# Mutation by Mutation: A Nanobody Against a RelE/ParE Family Toxin

The target is a type II toxin-antitoxin system RelE/ParE family toxin from an Anaerolineae bacterium.

Target sequence: MAGYKVVLSKRASKGLARLSPAARRTAEQVIETYLTTTPLTPIPGKTKRLRGKLAYLMQYDLSYGDRLWYWVDQAEHKVYIEYIGPHP

The binder is a nanobody, numbered sequentially along the chain shown rather than by an antibody scheme.

Starting nanobody sequence: QVQLVESGGGSVQAGGSLRLSCAASGSLGDNYTLGWFRQAPGKEREGVAALLVRYDEPYYADSVKGRFTVSLDNAKNTVYLQMNSLKPEDTALYYCAAVDPPTARPLSVSAYDYWGQGTQVTVSA

Modelled complex:
Amino acid sequence: MAGYKVVLSKRASKGLARLSPAARRTAEQVIETYLTTTPLTPIPGKTKRLRGKLAYLMQYDLSYGDRLWYWVDQAEHKVYIEYIGPHP
Amino acid sequence: QVQLVESGGGSVQAGGSLRLSCAASGSLGDNYTLGWFRQAPGKEREGVAALLVRYDEPYYADSVKGRFTVSLDNAKNTVYLQMNSLKPEDTALYYCAAVDPPTARPLSVSAYDYWGQGTQVTVSA
Repeated sequence: MAGYKVVLSKRASKGLARLSPAARRTAEQVIETYLTTTPLTPIPGKTKRLRGKLAYLMQYDLSYGDRLWYWVDQAEHKVYIEYIGPHP
Repeated sequence: QVQLVESGGGSVQAGGSLRLSCAASGSLGDNYTLGWFRQAPGKEREGVAALLVRYDEPYYADSVKGRFTVSLDNAKNTVYLQMNSLKPEDTALYYCAAVDPPTARPLSVSAYDYWGQGTQVTVSA
């Protein structure tokens, strides 16, 4: 079984809960499909690495104005979601 | 700028328990990993357990899974290592270490920037 366990920070959990119902369903689907299965495979136009102090994070573009920030522990098959919400 | 102070080491008979503490001071915030490491005489320092503080997510070396538990006391800014069912092979100098931002290699010595001085744990047969 090659799945990843997804772990949200408190900040990310609160951000997910604040999304509109439609946006929240989208974020949950990204978690259940992409982040749980192939989080290391870049998706052009959807994923990018952040810069500077945040360079340890990847961004997934959920929709205009909302994003999900994450990083991956490949060895232990875990994805950590640090933030979900609008551009900070 | 960051200081780590371990405490709680001591001597115990096999099967006993000890709780180690690591008090963190300075500018770590909550976006860091705290790791526990140990070094027995003649051996290399090895990762034992770690806690990704912001996520409350623990990691354990296989040799300690089910016996050791890492936890955080937010009020005291202190991370604990509860060591149960101790064995003589757990005898070592135990260190806490920290790194910010968190690491994808939480049990690797090379991933950590800040280190405590160590506390001795001795487990007699």

Every structure and every outcome below was computed, and no binding measurement stands behind any of them.

## Pro106 to Arg

Swapping in Arg for Pro106 was predicted to leave the nanobody about as good a binder of the target as before. The starting design therefore remained the parent.

Residue 106 sits in CDR3. The parent's proline made only marginal contact with target Asp73. The mutant's arginine formed a salt bridge with Asp73 and a hydrogen bond to target Tyr80, a sensible use of positive charge beside an acidic residue. Other contacts shifted at the same time. Binder Glu57 gained a hydrogen bond to Tyr80 but lost its salt bridge with target Lys5, while binder Tyr59 lost its hydrogen bond to Asp73 and its packing against target Lys78. These losses may have offset the new contacts.

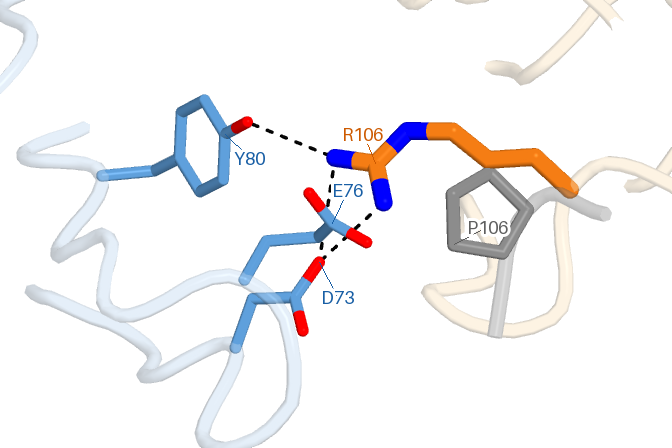
Close-up of Pro106 to Arg with target residues Asp73, Glu76 and Tyr80; the old side chain is gray, the new one orange and the target's residues blue. Throughout, dashed lines are the polar contacts of just the one model drawn; the text goes by what most predictions agree on, which may be fewer bonds.

## Tyr59 to Ile

The interface with the target after Tyr59 to Ile was predicted to be less stable, so the parent was kept.

Tyr59 lies in CDR2. In the parent it hydrogen-bonded to target Asp73 and Tyr80 and packed against Asp73, Glu76, Lys78 and Tyr80. For the mutant, the model did not settle on a trustworthy placement, so its contacts cannot be compared one by one. Isoleucine is greasy and has no hydroxyl, so it could not have replaced the tyrosine's side-chain hydrogen bonding. That probably counted against it in a patch containing two acids and a lysine.

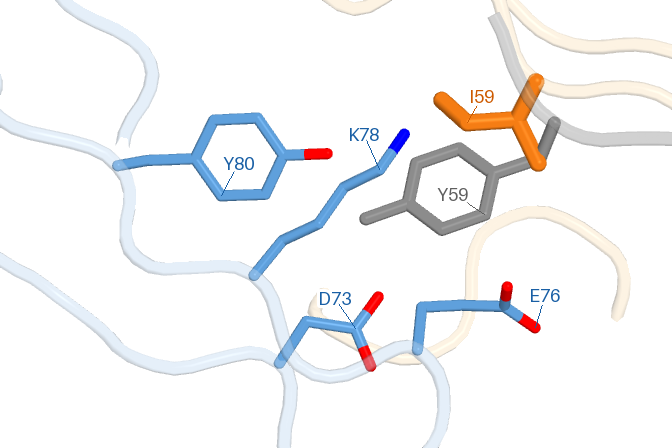
Close-up of Tyr59 to Ile with target residues Asp73, Glu76, Lys78 and Tyr80.

## Tyr55 to Leu

With Leu in place of Tyr55, binding to the target was predicted to go down. The parent did not change.

Tyr55, also in CDR2, was among the best-connected residues of the parent. It packed against target Val7, Leu8, Ser9 and Tyr80, and hydrogen-bonded to target Trp71 and Glu82. No reliable pose emerged for the leucine mutant. Leucine could in principle satisfy the greasy neighbors, but it is smaller than tyrosine, lacks the aromatic ring and has no polar group on its side chain. The likely cost was the loss of a residue that served both kinds of neighbor at once.

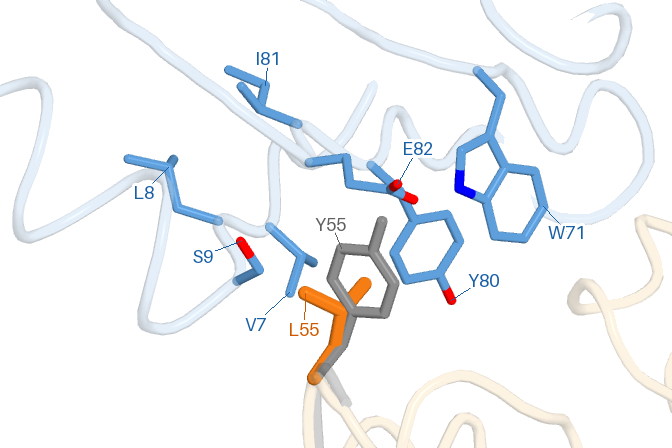
Close-up of Tyr55 to Leu, with the mutant laid onto the parent's pose, and target residues Val7, Leu8, Ser9, Trp71, Tyr80, Ile81 and Glu82.

## Glu57 to Leu

The predicted effect of Glu57 to Leu on binding was detrimental, and the mutation was not carried forward.

Glu57 is a third CDR2 residue. In the parent its negative charge was paired with two positive target residues, Lys5 and Lys78, and its side chain also packed against Val7, Lys78 and Tyr80. The mutant's interface was not confidently modelled. What is certain is that leucine carries no charge, so neither salt bridge could survive. Losing that charge beside two lysines is the most likely reason for the decline, even though leucine is well able to pack.

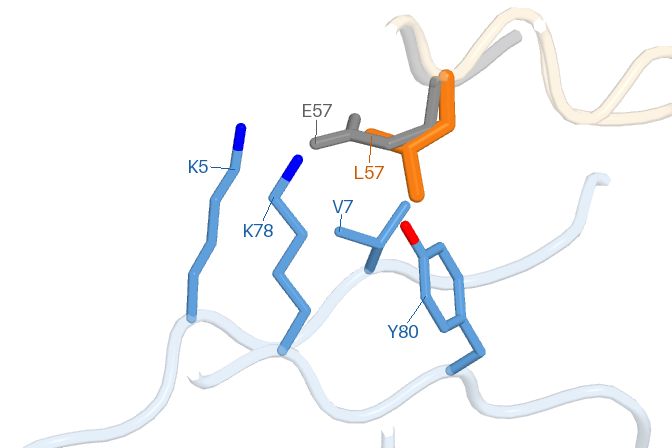
Close-up of Glu57 to Leu, with the mutant laid onto the parent's pose, and target residues Lys5, Val7, Lys78 and Tyr80.

## Tyr59 to Phe

Against the target, the Tyr59 to Phe mutant was predicted to perform worse than the parent, which stayed in place.

This is a much finer test of position 59 than isoleucine, because phenylalanine keeps the aromatic ring and removes only the hydroxyl. The parent's tyrosine had hydrogen bonds to target Asp73 and Tyr80 alongside its packing. The mutant again lacked a dependable pose, so the fate of each contact is unknown. Still, the result suggests that the ring alone was not enough here and that the hydroxyl mattered.

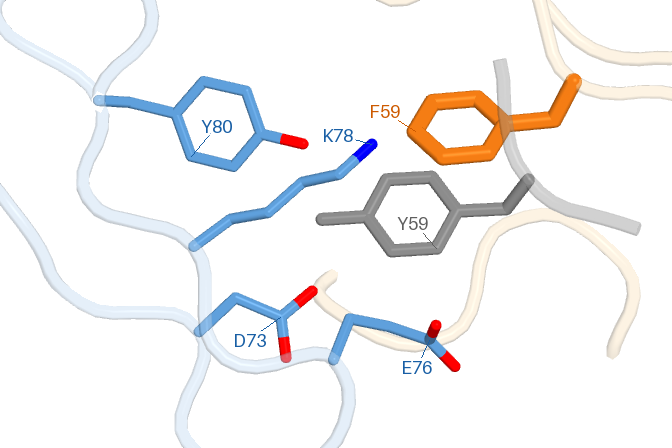
Close-up of Tyr59 to Phe with target residues Asp73, Glu76, Lys78 and Tyr80.

## Pro101 to Lys

It seems from the predictions that the Pro101 to Lys mutant would bind the target more strongly than the parent. It became the new parent.

Pro101 is in CDR3, where it packed against target Tyr56. The lysine that replaced it held no steady contact with the target, and binder Asn31, in CDR1, lost its hydrogen bond to the same Tyr56. On paper the interface had lost contacts, yet the ranking improved. The listed contacts do not explain this gain, and it is better to leave it unexplained than to invent a partner for the lysine.

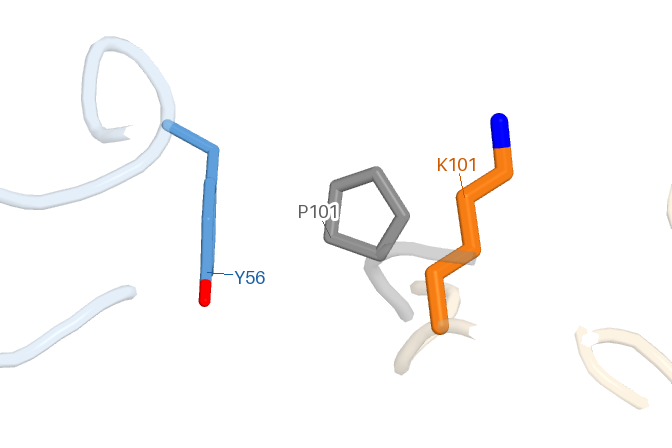
Close-up of Pro101 to Lys with target residue Tyr56.

## Arg54 to Ala

Swapping in Ala for Arg54 was predicted to leave the nanobody a stronger binder of the target. This mutant, which also carried Lys101, became the parent.

Arg54, in CDR2, had packed against target Ser9 and Glu82 and formed a salt bridge with Glu82. Alanine gave all of that up, but its backbone hydrogen-bonded with the backbone of target Lys10. Around it, binder Asn31 gained a hydrogen bond to Glu82, and binder Tyr55 added packing against Leu8 and Glu82. Binder Glu57 lost its salt bridge with Lys5 and its packing against Val7 and Lys78. One reading is that removing the large arginine made room for neighboring residues to use Glu82, which outweighed the lost salt bridge.

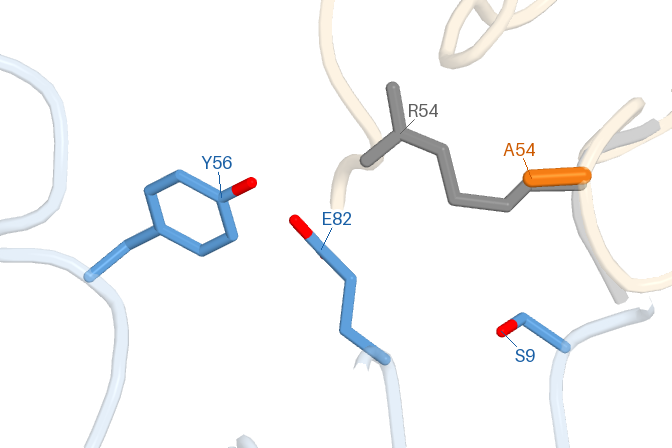
Close-up of Arg54 to Ala with target residues Ser9, Tyr56 and Glu82.

## Pro102 to Leu

The interface with the target after Pro102 to Leu was predicted to be far less stable. The parent was retained.

Pro102 sits in CDR3 and packed against two aromatic target residues, Tyr56 and Trp71. Leucine kept the contact with Trp71 but lost the one with Tyr56. The disturbance reached further: Asn31 and Tyr55 of the binder both lost hydrogen bonds to Glu82, and Tyr55 also lost its packing there. Glu57 regained its salt bridge with Lys5 and its packing against Val7, without rescuing the mutant. Leucine is greasy too, so hydrophobicity was not what went missing; the compact, rigid shape of proline probably suited this spot better.

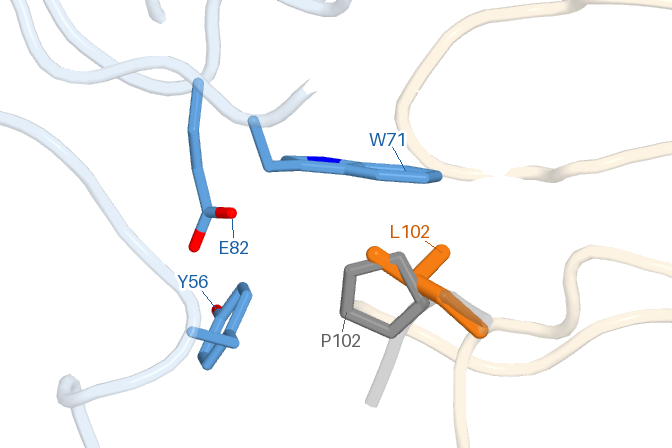
Close-up of Pro102 to Leu with target residues Tyr56, Trp71 and Glu82.

## Tyr55 to Val

With Val in place of Tyr55, predicted binding to the target went down by a large margin, and the parent stood.

By this stage Tyr55 packed against target Val7, Leu8, Ser9, Tyr80 and Glu82, with hydrogen bonds to Trp71 and Glu82. Valine's placement could not be modelled with confidence. It is much smaller than tyrosine and has no polar side-chain group, so it probably could neither fill the same space nor replace the hydrogen bonds.

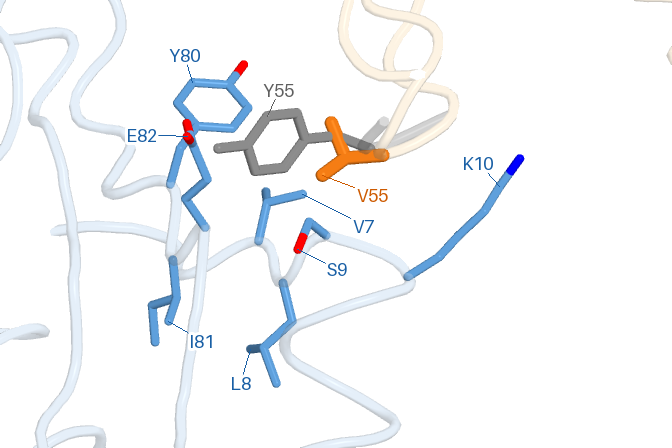
Close-up of Tyr55 to Val, with the mutant laid onto the parent's pose, and target residues Val7, Leu8, Ser9, Lys10, Tyr80, Ile81 and Glu82.

## Tyr55 to Phe

The predicted effect of Tyr55 to Phe on binding was detrimental, so the tyrosine was kept.

Here the model did give a usable picture. Phenylalanine packed against everything the tyrosine had touched, namely Val7, Leu8, Ser9, Tyr80 and Glu82 of the target, and added Ile81. What disappeared were the hydrogen bonds to Trp71 and Glu82. Since the two side chains differ only by the hydroxyl, this mutant isolates its contribution: good packing alone apparently did not make up for the missing polar group.

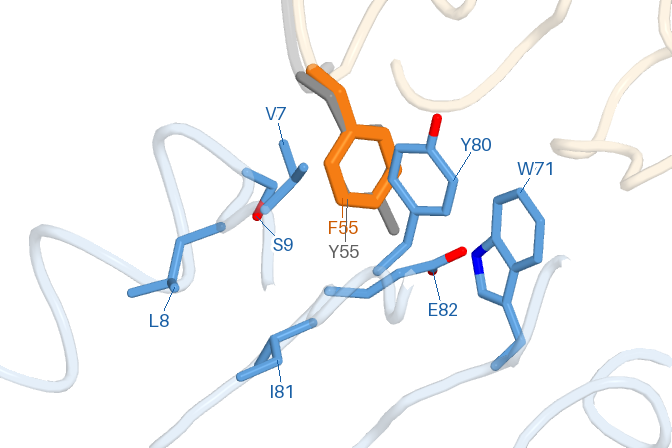
Close-up of Tyr55 to Phe with target residues Val7, Leu8, Ser9, Trp71, Tyr80, Ile81 and Glu82.

## Ala54 to Ile

Against the target, the Ala54 to Ile mutant was predicted to perform worse than the parent, and Ala54 was retained.

The parent's alanine offered its backbone to the backbone of target Lys10. Isoleucine lost that hydrogen bond and instead packed its side chain against target Ser9 and Glu82, while binder Tyr55 gained packing against Trp71. More packing did not mean a better prediction. A bulky, greasy side chain next to the charged Glu82 is a poor match, and its size may have cost the backbone contact.

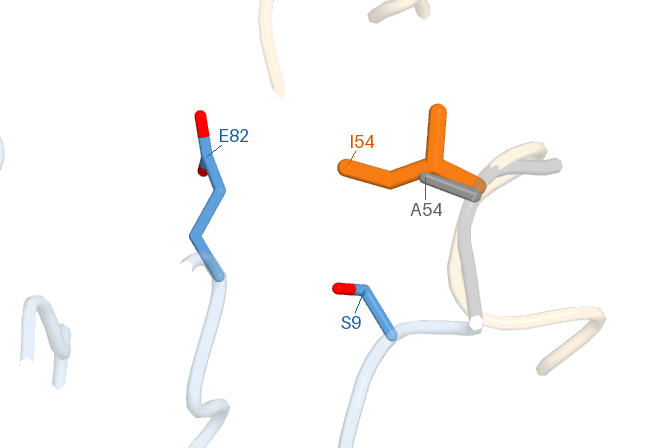
Close-up of Ala54 to Ile with target residues Ser9 and Glu82.

## Tyr55 to Asp

It seems from the predictions that the Tyr55 to Asp mutant would bind the target far less strongly than the parent, which remained unchanged.

The tyrosine's packing and its hydrogen bonds to Trp71 and Glu82 were replaced by a side chain with no confident position. Aspartate is short and negatively charged. It cannot supply an aromatic surface for Val7 and Leu8, and its charge would be expected to repel that of target Glu82.

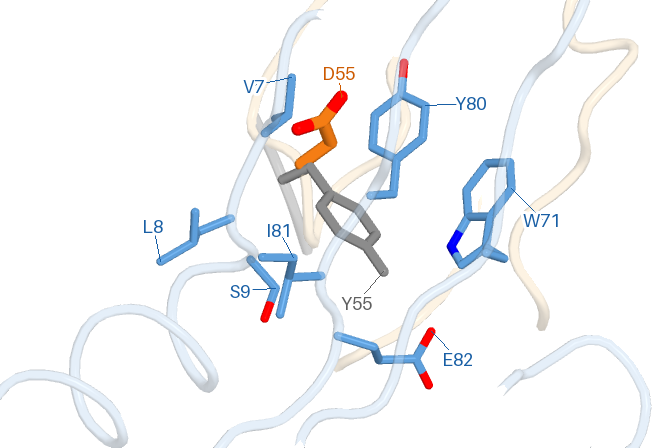
Close-up of Tyr55 to Asp, with the mutant laid onto the parent's pose, and target residues Val7, Leu8, Ser9, Trp71, Tyr80, Ile81 and Glu82.

## Pro102 to Met

Swapping in Met for Pro102 was predicted to leave the nanobody a weaker binder of the target. Pro102 stayed.

As with leucine, the methionine still packed against target Trp71 but lost Tyr56, and binder Asn31 lost its hydrogen bond to Glu82. The predicted drop was plain, though not as large as leucine's. Methionine is long and flexible where proline is compact and rigid, and that difference again seems the likeliest cause.

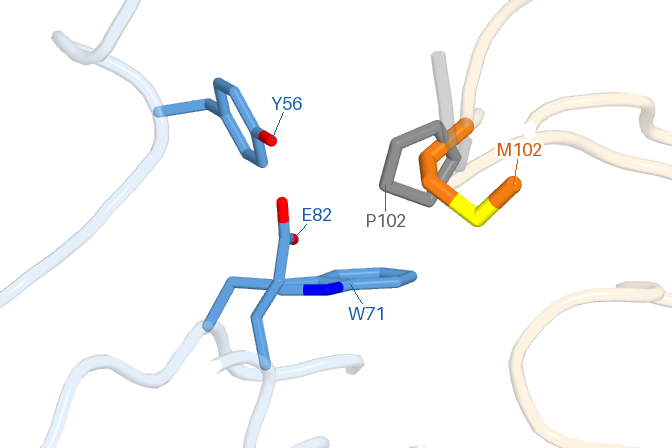
Close-up of Pro102 to Met with target residues Tyr56, Trp71 and Glu82.

## Tyr55 to Glu

The interface with the target after Tyr55 to Glu was predicted to be far less stable, and the parent was kept.

Glutamate is longer than aspartate but carries the same negative charge. No firm pose was found for it, so the tyrosine's contacts cannot be traced individually. The inference is much the same as for aspartate: an acid suits neither the greasy Val7 and Leu8 nor the like-charged Glu82.

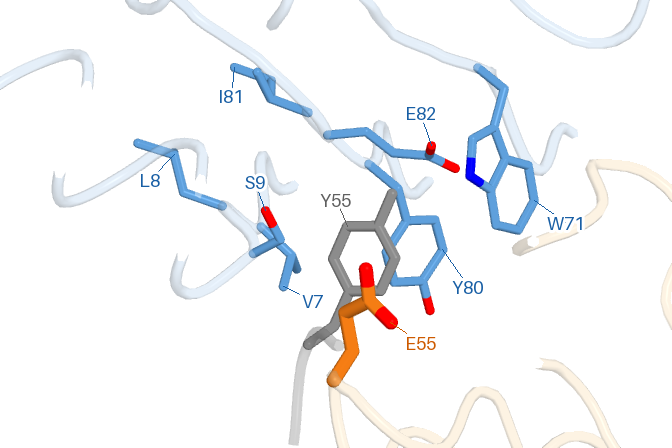
Close-up of Tyr55 to Glu with target residues Val7, Leu8, Ser9, Trp71, Tyr80, Ile81 and Glu82.

## Tyr55 to Ile

With Ile in place of Tyr55, predicted binding to the target fell sharply. The mutation was dropped.

Isoleucine is bulkier than valine and strongly hydrophobic, yet the model could not place it with confidence either. It lacks both the aromatic ring and the hydroxyl, so it probably could not reproduce the tyrosine's mixture of packing and hydrogen bonding.

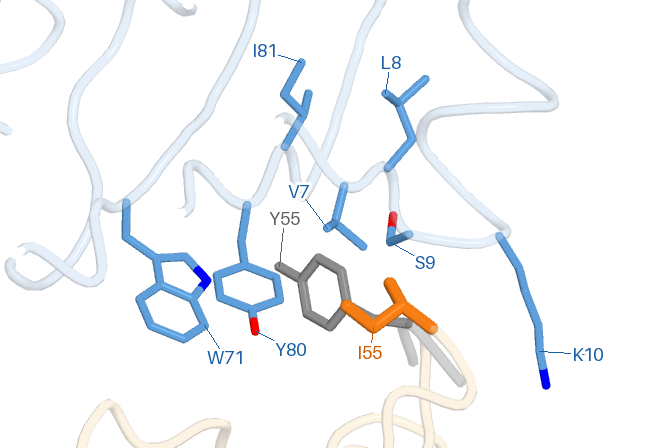
Close-up of Tyr55 to Ile, with the mutant laid onto the parent's pose, and target residues Val7, Leu8, Ser9, Lys10, Trp71, Tyr80 and Ile81.

## Tyr55 to Lys

The predicted effect of Tyr55 to Lys on binding was strongly detrimental, leaving the parent as it was.

Lysine might look attractive because its positive charge could pair with target Glu82. The mutant had no reliable pose, however, so there is no evidence that such a pair formed. Lysine also has no aromatic ring to set against Val7, Leu8 and Tyr80, which is probably why a favorable charge did not suffice.

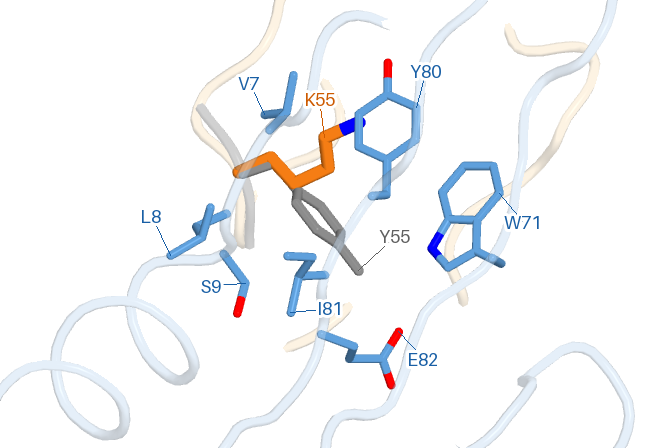
Close-up of Tyr55 to Lys, with the mutant laid onto the parent's pose, and target residues Val7, Leu8, Ser9, Trp71, Tyr80, Ile81 and Glu82.

## Glu57 to Pro

Against the target, the Glu57 to Pro mutant was predicted to perform far worse than the parent, so Glu57 was retained.

In this parent Glu57 formed a salt bridge with target Lys78 and packed against Tyr80. Proline has no charge to offer the lysine, the same shortcoming as leucine at this position. The mutant's own contacts could not be modelled with confidence, so any further effect of proline on the loop remains open.

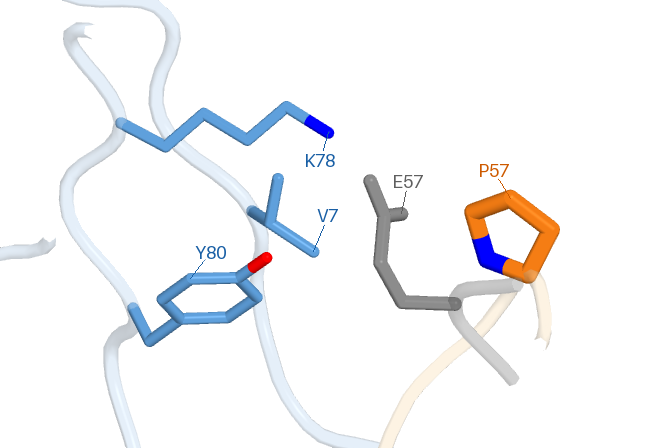
Close-up of Glu57 to Pro with target residues Val7, Lys78 and Tyr80.

## Leu52 to Trp

It seems from the predictions that the Leu52 to Trp mutant would bind the target far less strongly than the parent. Leu52 was kept.

Leu52, in CDR2, packed against target Trp71 and Tyr80. Tryptophan is also hydrophobic and could in principle stack with aromatic residues, but it is much larger, and no trustworthy pose was found. The probable problem was size: a space filled by leucine need not admit tryptophan.

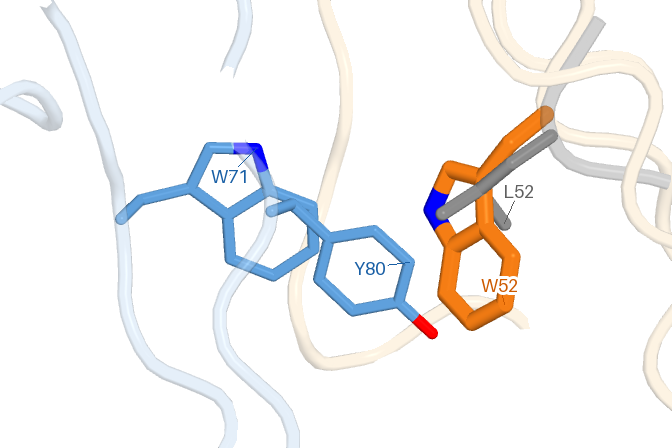
Close-up of Leu52 to Trp with target residues Trp71 and Tyr80.

## Pro106 to Arg, with Ala54 and Lys101 in place

Swapping in Arg for Pro106 in this parent was predicted to leave the nanobody a far stronger binder of the target. The mutant became the new parent.

Pro106 had no steady target contact in this background. Arg106 formed a salt bridge with Asp73 and a hydrogen bond to Tyr80, as it had in the starting design. Binder Glu57 again gained a hydrogen bond to Tyr80. Binder Tyr59 exchanged its hydrogen bonds to Asp73 and Tyr80 for one to Glu76, and binder Tyr55 lost its packing against Glu82. Pairing arginine with an acid is a plausible source of the gain, but the same pair formed when the mutation ranked about even. The contacts do not settle why the background mattered so much.

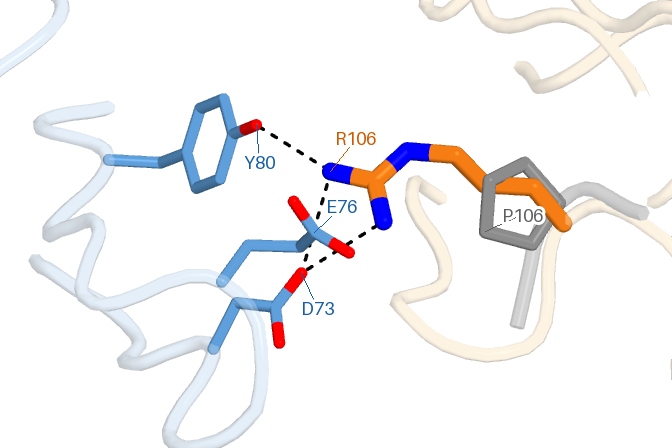
Close-up of Pro106 to Arg with target residues Asp73, Glu76 and Tyr80.

## The best design

The best design overall was this last mutant, which combined Lys101, Ala54 and Arg106. It was predicted to be a far stronger binder than the starting nanobody, and its interface was modelled with confidence.

Final nanobody sequence: QVQLVESGGGSVQAGGSLRLSCAASGSLGDNYTLGWFRQAPGKEREGVAALLVAYDEPYYADSVKGRFTVSLDNAKNTVYLQMNSLKPEDTALYYCAAVDKPTARRLSVSAYDYWGQGTQVTVSA

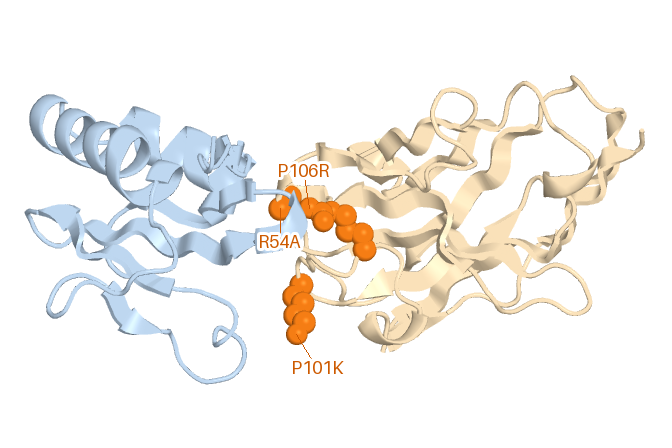
The whole final complex, with the target in pale blue, the binder in pale orange, and the side chains that differ from the start shown as orange spheres.

## What this target wants from a binder

The predictions favor a CDR2 that meets the target with a specific side chain at nearly every contact position. Position 55 calls for tyrosine: the ring packs against Val7, Leu8, Ser9 and Tyr80, while the hydroxyl accounts for hydrogen bonds to Trp71 and Glu82. Phenylalanine, the aliphatic residues, both acids and lysine all ranked lower. Position 59 also favors tyrosine over phenylalanine and isoleucine, near Asp73 and Glu76. Position 57 favors glutamate, whose charge answers Lys78; the uncharged replacements leucine and proline both fell.

Two CDR2 positions reward restraint. Position 54 favors small alanine over arginine and isoleucine, even though both larger residues made side-chain contacts. Position 52 favors leucine against Trp71 and Tyr80, with tryptophan probably too large.

In CDR3, position 102 favors proline, packed against Tyr56 and Trp71, over leucine and methionine. Position 106 favors arginine facing Asp73, though its predicted benefit was large only once Ala54 and Lys101 were present, and no mutant separated their roles. Lysine at 101 was favored over proline for reasons the contacts do not show; in the final model it packs against Tyr56.

The things to avoid are uncharged residues at 57, loss of the hydroxyl at 55 or 59, and added bulk at 52 or 54. The broader lesson is that counting contacts is a poor guide: Ala54 improved the prediction while giving up a salt bridge, and Ile54 worsened it while gaining packing.